# Nanobody design against an FmdB zinc ribbon protein

The target is the regulatory protein FmdB zinc ribbon domain-containing protein from Bdellovibrionales.

Target sequence: MSAETIQVEKLPAVATNMYYACKKCDADRYHKVIAHVDSERAKIECEVCGSVKTYRVKKTKAGVKKTTTRRRKSKTPADIWAELKETVDVASPMTYDMKQRFEANSAIEHPKFGLGVVTEVQALKIHVTFEDGDRYLVHNRG

Starting nanobody, numbered sequentially along the chain: QVQLQESGGGLVQAGGSLRLSCAASGNISRGFERGWYRQAPGKEREFVAAIEQYDYTGYADSVKGRFTISRDNAKNTVYLQMNSLKPEDTAVYYCASDLDEYWGQGTQVTVSS

Computed backbone of the complex, before any changes:
């Protein structure tokens, strides 16, 4: 019988920033962490439009089965990652360096996050999919 | 609005060191990226160093190994430690925030032979 174990990422500290989707802006924006509601939830404020929303750290329960949902199964970050590895050449990744320019559908090796695939490119930032999830990183800085 | 104020510039002999500071004022809530640039007389402004939200850093090749960018989030301040200074490091140094959206007014660094 497995005990219910919850693995929870820590909330960002109050008064720090985080990059997050803003529905009002219909874009990803920097948000300020205003306050922690509890150990798992924080109020965050979009720095562009001022909208406030609640951010919840992701919970991962070891051994938990999804037993009551019959809707279409959502892909996990690992599922998305596995699919990207099948379509993108990851054998010779470029080392991440914020000065380097990266291209969509190319592999990178990040010093902290490991192997990732660039899925979107903007002038000074890239969207990168790693096995453990997505991040925006600085690129073309130089 | 974010306001940035540089300090710590001055005159130093070649081989010497300086530490620049960039304090952000107001309710700065942006910590995605902070950077340093410099502009020598008659030249275009050039990238020097940046630090991003995961504390990863990047440096121009001309300063790598000699300059170190760091930050103190409690003070909303970013530092540029400049060691082994050369006359060609002479410039006005600017700090910038959030992919160059905000800029300071600059601080002069002069490195004498």

All structures and outcomes here are computed predictions of the interface, not measurements.

## p.Tyr54Thr

Q: The binder's Tyr54, in CDR2, lies against target Phe113, Arg135 and Leu137. What happens when it shrinks to threonine?

A: The change is predicted to improve binding greatly, and this candidate becomes the current lead. Thr54 keeps only the Phe113 contact, but the pose shifts and binder Glu52 now hydrogen-bonds to target Tyr96 and the Val138 backbone. The smaller side chain may let the loop settle differently.

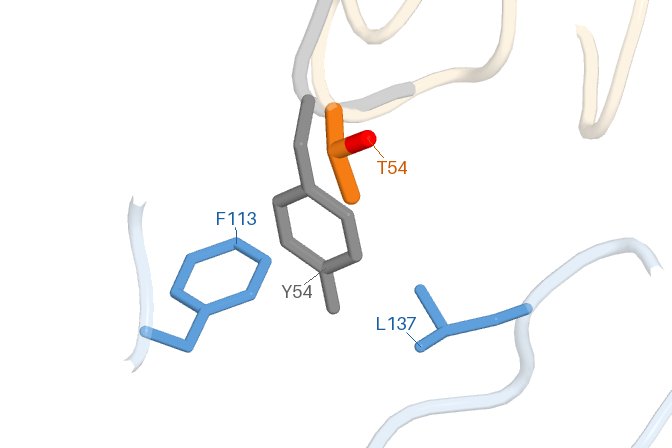
Close-up of p.Tyr54Thr with the old binder laid onto the new pose, showing the old side chain in gray, the new one in orange, and target Phe113 and Leu137 in blue. These views use one predicted model apiece and draw its polar contacts as dashes; the discussion ignores those that don't recur across predictions.

## p.Phe32Met

Q: Phe32, in the binder's CDR1, rests on target Lys125, Tyr136, Leu137 and Val138. How does methionine fare there?

A: It brings a large predicted loss, and the current lead stands. The model cannot place the binder reliably. This pose probably depends on the flat, rigid ring, which a flexible chain replaces poorly.

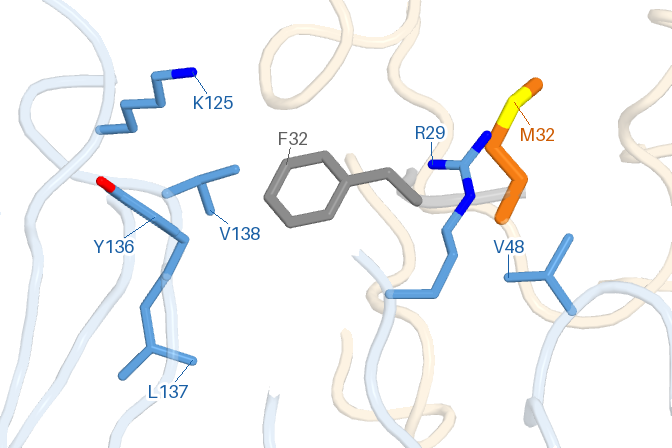
Close-up of p.Phe32Met with target residues including Lys125, Tyr136, Leu137 and Val138.

## p.Ser29Met, p.Gly31Phe and p.Thr54Tyr

Q: Binder Ser29 and Gly31, in CDR1, have no lasting target contact, while Thr54 touches target Phe113. What does enlarging all three do?

A: This candidate is less likely to bind, by the model, and is set aside. Met29 and Phe31 find no steady partner. Tyr54 regains target Arg135 and Leu137, and binder Tyr56 reaches target His110. However, binder Glu52 loses its hydrogen bonds to target Tyr96 and Val138, and Tyr56 loses its bond to the Tyr96 backbone. The added packing apparently does not make up for them.

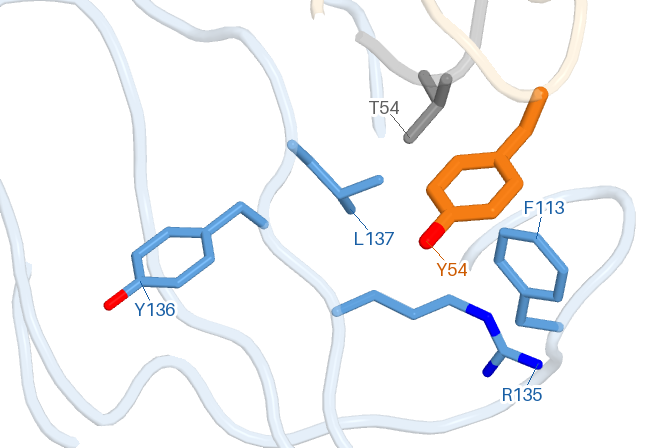
Close-up of p.Thr54Tyr with target Phe113, Arg135, Tyr136 and Leu137.

## p.Leu99Glu

Q: Leu99, in the binder's CDR3, nestles against target Leu124, Lys125 and Val138. What follows from making it glutamate?

A: The change is predicted to impair binding severely and is dropped. No dependable pose emerges. Although the lysine offers an opposite charge, the leucine and valine are nonpolar, and burying a carboxylate against them is probably costly.

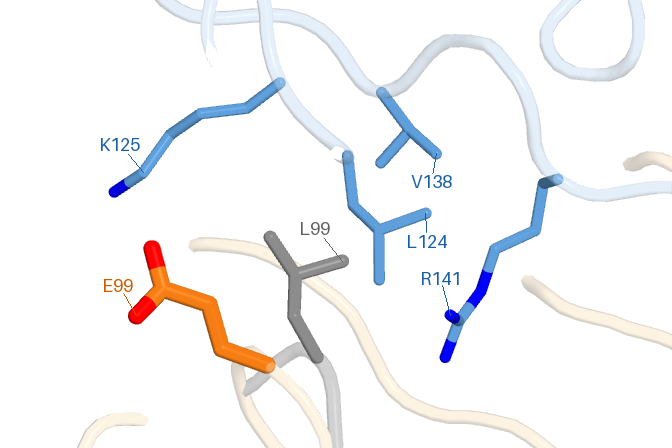
Close-up of p.Leu99Glu, laid onto the earlier design's pose, with target Leu124, Lys125, Val138 and Arg141.

## p.Phe32Ile, p.Glu52Asp and p.Tyr56Ser

Q: Binder Phe32 covers target Lys125 and Tyr136 through Val138. In CDR2, Glu52 bonds to target Tyr96 and the Val138 backbone, while Tyr56 bonds to the Tyr96 backbone and leans on Met98 and Pro111. What if all three get smaller?

A: A large predicted loss leaves the current lead in place. The binder's position becomes uncertain. Removing two rings and shortening an acid plausibly strips away too much support, though no single change can be blamed.

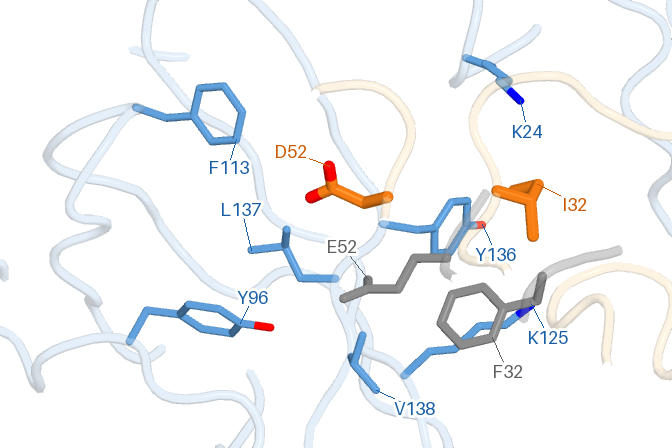
Close-up of p.Glu52Asp and p.Phe32Ile with target residues including Tyr96, Tyr136, Leu137 and Val138.

## p.Ser29Glu, p.Tyr56Asn, p.Gly58Arg and p.Leu99Phe

Q: Binder Ser29 has no steady partner, and Gly58, in CDR2, grazes target Met98. Tyr56 sits on target Tyr96, Met98 and Pro111, and Leu99 on Leu124, Lys125 and Val138. How do these four changes combine?

A: By the model, the candidate is far less likely to bind, so none is kept. It has no trustworthy pose to inspect. Losing the Tyr56 ring or crowding Met98 with arginine could each contribute.

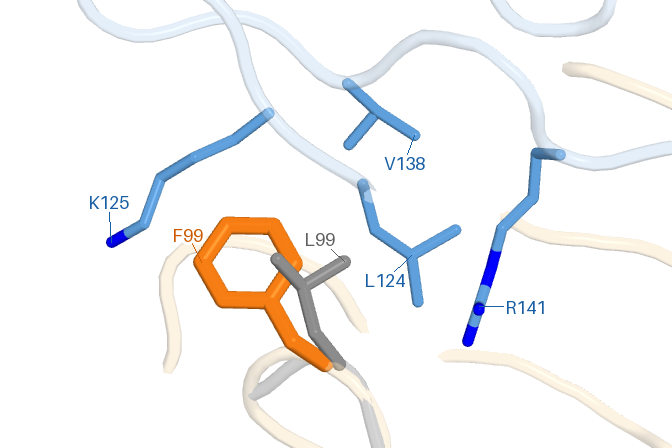
Close-up of p.Leu99Phe, laid onto the earlier design's pose, with target Leu124, Lys125, Val138 and Arg141.

## p.Glu52Met

Q: Binder Glu52 contacts target Met98 and hydrogen-bonds to Tyr96 and the Val138 backbone. What does a nonpolar chain of similar length do?

A: Methionine causes a large predicted loss, and Glu52 stays. The model settles on no clear arrangement. Methionine can supply packing but cannot reproduce the carboxylate's hydrogen bonds, which this pose seems to need.

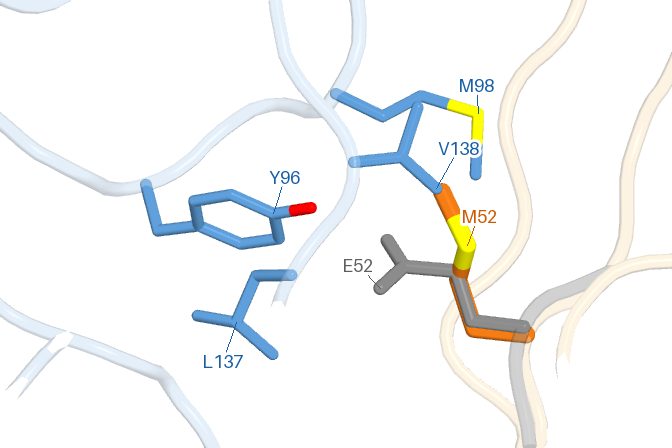
Close-up of p.Glu52Met, laid onto the earlier design's pose, with target Tyr96, Met98, Leu137 and Val138.

## p.Phe32Met, p.Glu52Asp, p.Thr54Tyr and p.Asp100Asn

Q: Binder Phe32 lies on the target's Tyr136 strand, Glu52 bonds to Tyr96 and Val138, and Thr54 touches Phe113. Asp100, in CDR3, forms a salt bridge with target Arg141. What comes of changing them together?

A: The result is a predicted gain, and this candidate becomes the current lead. The binder repositions. Met32 moves to target Asn17 and Tyr30, Asp52 only brushes Met98 and Val138, and Asn100 meets Leu124. Tyr54 spreads over target Ala15, Thr16, Phe113, Arg135 and Leu137, bonding to Thr16 and the Tyr136 backbone.

Binder Glu33 and Tyr37 lose their bonds to target Arg141, while binder Arg30 bonds to the backbones of target Glu47 and Val48. Since p.Phe32Met alone was a predicted loss, the benefit probably belongs to the combination and its new pose.

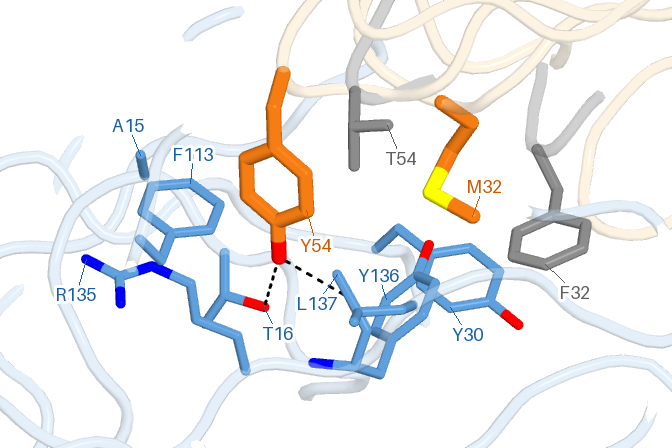
Close-up of p.Thr54Tyr and p.Phe32Met with target residues including Ala15, Thr16, Tyr30 and Phe113.

## p.Ala50Glu, p.Asp52Glu and p.Gly58Glu

Q: Binder Ala50, Asp52 and Gly58, all in CDR2, skim target Met98, and Asp52 also skims Val138. What is the effect of three glutamates?

A: Together they are predicted to impair binding greatly and are discarded. No reliable pose forms. Clustered negative charges may repel one another and suit the nonpolar Met98 poorly.

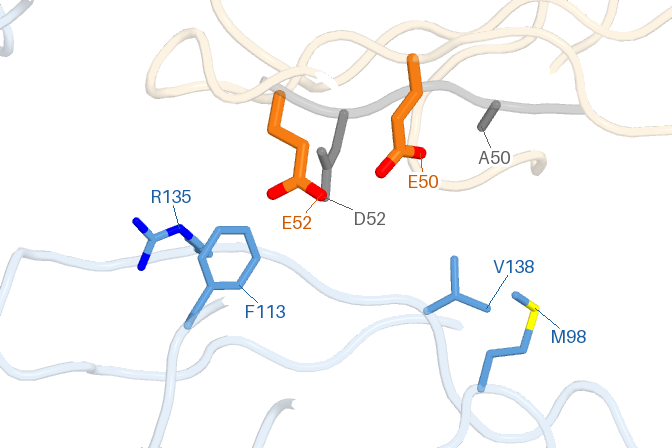
Close-up of p.Asp52Glu and p.Ala50Glu with target Met98, Phe113, Arg135 and Val138.

## p.Asn27Met, p.Met32Val, p.Gln53Gly and p.Gly58Val

Q: In CDR1, binder Asn27 hydrogen-bonds to target Arg29, and Met32 touches Asn17 and Tyr30. In CDR2, Gln53 bonds to target Tyr136, and Gly58 grazes Met98. How does this set fare?

A: The current lead holds, as the candidate shows a large predicted loss. Its placement is unresolved. Neither Met27 nor Gly53 can keep the old side-chain hydrogen bonding, which may be part of the cause.

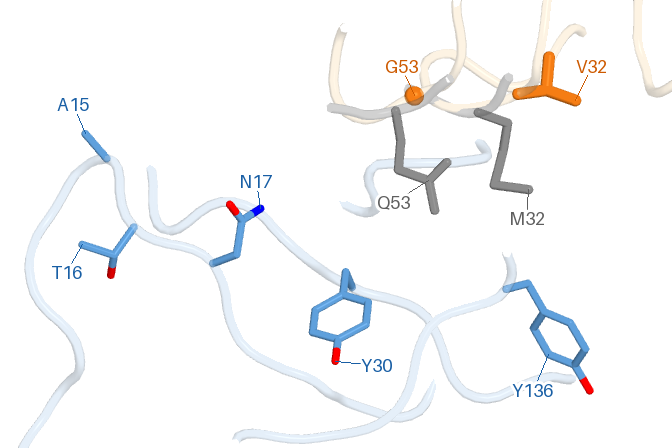
Close-up of p.Met32Val and p.Gln53Gly with target residues including Asn17, Tyr30 and Tyr136.

## p.Met32Trp

Q: Binder Met32 sits against target Asn17 and Tyr30. What does tryptophan do in its place?

A: It makes the design less likely to bind, by the model, so Met32 remains. The pose shifts, leaving Trp32 only lightly touching target Val48 and Tyr136. Binder Glu33 regains its salt bridge to target Arg141, but binder Ser29 and Arg30 lose their hold on target Glu47 and Val48. The bulky ring probably cannot fit where methionine did.

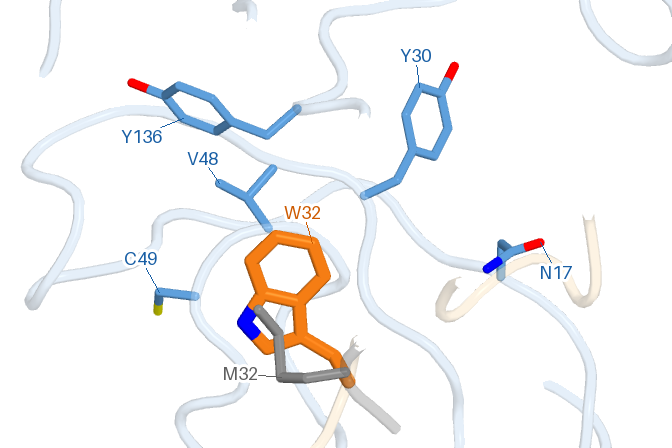
Close-up of p.Met32Trp with target Asn17, Tyr30, Val48, Cys49 and Tyr136.

## p.Ile28Ser, p.Ser29Phe, p.Gly31Leu and p.Met32Phe

Q: Binder Ile28 grazes target Glu47, Ser29 rests on it, and Gly31 bonds to it through the backbone. Met32 touches target Asn17 and Tyr30. What happens when this stretch of CDR1 is rewritten?

A: A predicted loss follows, and the changes are dropped. In a shifted pose, Phe32 returns to target Lys125 and Tyr136 through Val138, and binder Glu33 and Tyr37 re-engage target Arg141. Ser28 and Phe29 lack steady partners, Leu31 just reaches target Val48, and binder Arg30 loses its bonds. The recovered contacts apparently do not replace CDR1's grip around target Glu47.

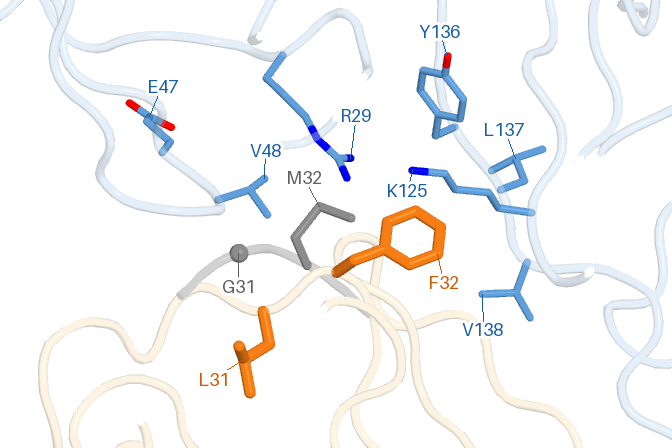
Close-up of p.Met32Phe and p.Gly31Leu with target residues including Glu47, Val48, Lys125 and Tyr136.

## p.Ile28Arg, p.Ala50Leu, p.Thr57Arg and p.Gly58Tyr

Q: Binder Ile28 brushes target Glu47, while Ala50, Thr57 and Gly58 brush target Met98. What do larger side chains bring?

A: They are predicted to impair binding greatly and are not kept. Leu50 presses on target Met98 and Val138, and Tyr58 touches Met98 and bonds to Tyr96. Arg28 only grazes target Glu47 and Val48, and Arg57 has no steady partner. The pose shifts, and binder Arg30 and Gly31 lose their bonds to the Glu47 loop. Added bulk may displace the binder, but the contacts do not explain so large a loss.

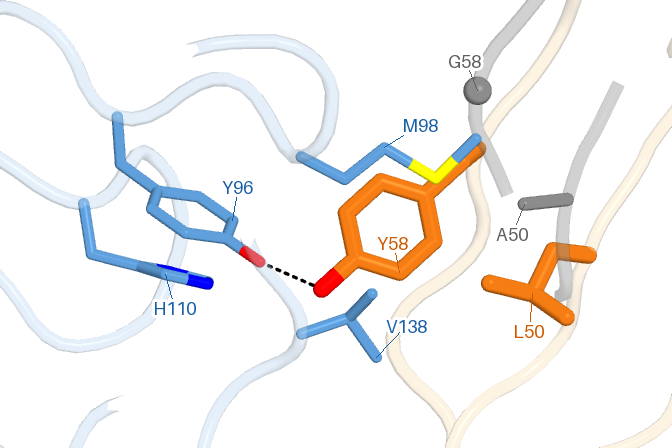
Close-up of p.Gly58Tyr and p.Ala50Leu with target Tyr96, Met98, His110 and Val138.

## p.Ser29Asn, p.Asp52Glu, p.Tyr54Gln and p.Asp98Leu

Q: Binder Ser29 rests on target Glu47, Asp52 skims Met98 and Val138, and Asp98, in CDR3, skims Tyr30. Tyr54 spans target Ala15, Thr16, Phe113, Arg135 and Leu137. How does this combination compare?

A: The model rates it less likely to bind, and the current lead is unchanged. As the pose shifts, Glu52 recovers its bonds to target Tyr96 and Val138, Leu98 reaches Arg141, and Asn29 grazes Lys32. Gln54 contacts only target Lys112 and Phe113, and binder Arg30 and Gly31 release the Glu47 loop. These losses may outweigh the restored bonds.

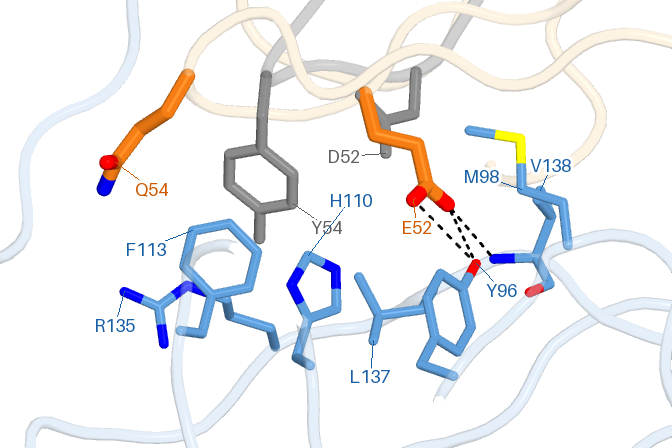
Close-up of p.Tyr54Gln and p.Asp52Glu with target residues including Tyr96, Met98, Phe113 and Val138.

## p.Glu33Ser, p.Tyr54Ile, p.Thr57Ser and p.Tyr59Phe

Q: Binder Glu33, in CDR1, bonds to target Tyr136 and touches Val138, while Tyr54 bonds to Thr16 and the Tyr136 backbone. Thr57 grazes target Met98, and the backbone of Tyr59 bonds to Lys99. What results from these changes?

A: They give a large predicted loss and are set aside. The model finds no dependable docking. Phe59 could keep a backbone bond, so the lost reach and polar groups at 33 and 54 are likelier causes.

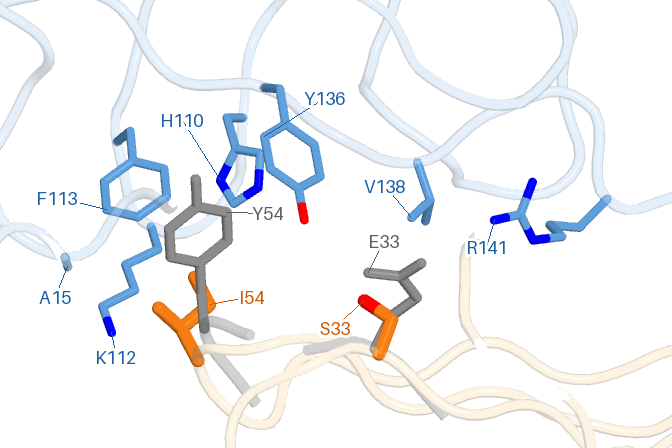
Close-up of p.Tyr54Ile and p.Glu33Ser, laid onto the earlier design's pose, with target residues including Phe113, Tyr136 and Val138.

## p.Gly31His, p.Asp52Glu and p.Leu99Trp

Q: The backbone of binder Gly31 bonds to target Glu47, Asp52 skims Met98 and Val138, and Leu99 touches Lys125. What happens when all three grow?

A: The candidate is predicted to improve binding and becomes the current lead. His31 hydrogen-bonds to target Glu45, and Trp99 covers Lys125, Tyr136 and Val138. Glu52 bonds to target Tyr96 and the Val138 backbone while lying against Met98 and Leu137.

The pose shifts and binder Arg30 loses its bonds, but this time CDR1 finds another hold: Ser29 bonds to target Glu45, and both Ser29 and Met32 meet target Gly50. Engaging both regions at once may explain the gain, though no change is tested alone.

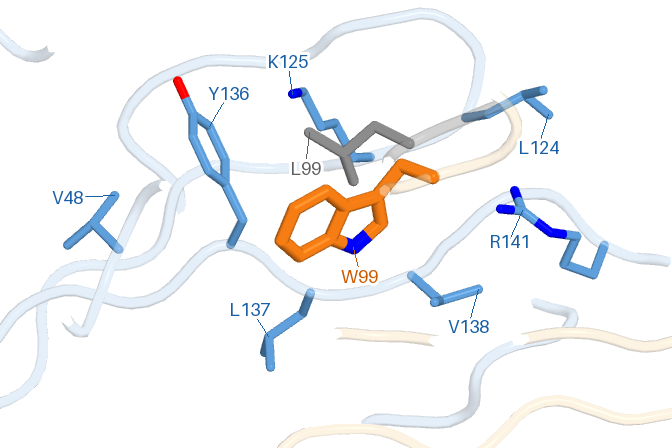
Close-up of p.Leu99Trp with target residues including Leu124, Lys125, Tyr136 and Val138.

## The resulting design

That candidate is the best overall, with a confidently modelled interface and a large predicted gain over the start. It carries p.Gly31His, p.Phe32Met, p.Leu99Trp and p.Asp100Asn, with positions 52 and 54 back at their starting residues.

Final sequence: QVQLQESGGGLVQAGGSLRLSCAASGNISRHMERGWYRQAPGKEREFVAAIEQYDYTGYADSVKGRFTISRDNAKNTVYLQMNSLKPEDTAVYYCASDWNEYWGQGTQVTVSS

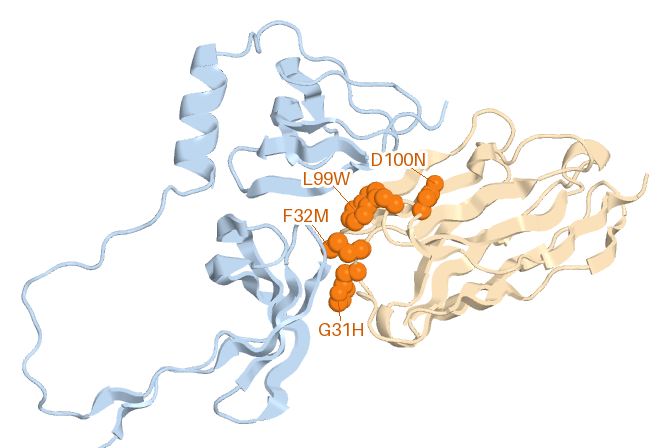
The whole final complex, with the target in pale blue, the binder in pale orange, and side chains that differ from the start as orange spheres.

## What this target wants from a binder

The predictions favor a binder that holds both the surface around target Met98 and Val138 and the stretch from Glu45 to Gly50. At the first, binder Glu52 supplies a long hydrogen-bond acceptor, Tyr56 lays a ring on target Tyr96, Met98, His110 and Pro111, and Trp99 gives broad nonpolar cover to Lys125, Tyr136 and Val138. At the second, polar binder residues Ser29, His31, Gln53 and Tyr54 bond to target Glu45 or Glu47, while flexible Met32 lies along Glu47, Cys49 and Gly50. The framework helps too, with binder Tyr37 and Phe47 against target Arg141, and Asp61 paired with target Lys99.

The predictions disfavor an acid at binder position 99, methionine at 52, and tryptophan at 32. Combinations that remove the Tyr56 ring or put bulk or charge at 50 and 58 also fare badly, though individual blame is uncertain. The favored residues at 32 and 54 depend on the pose, so they are best judged together with their neighbors.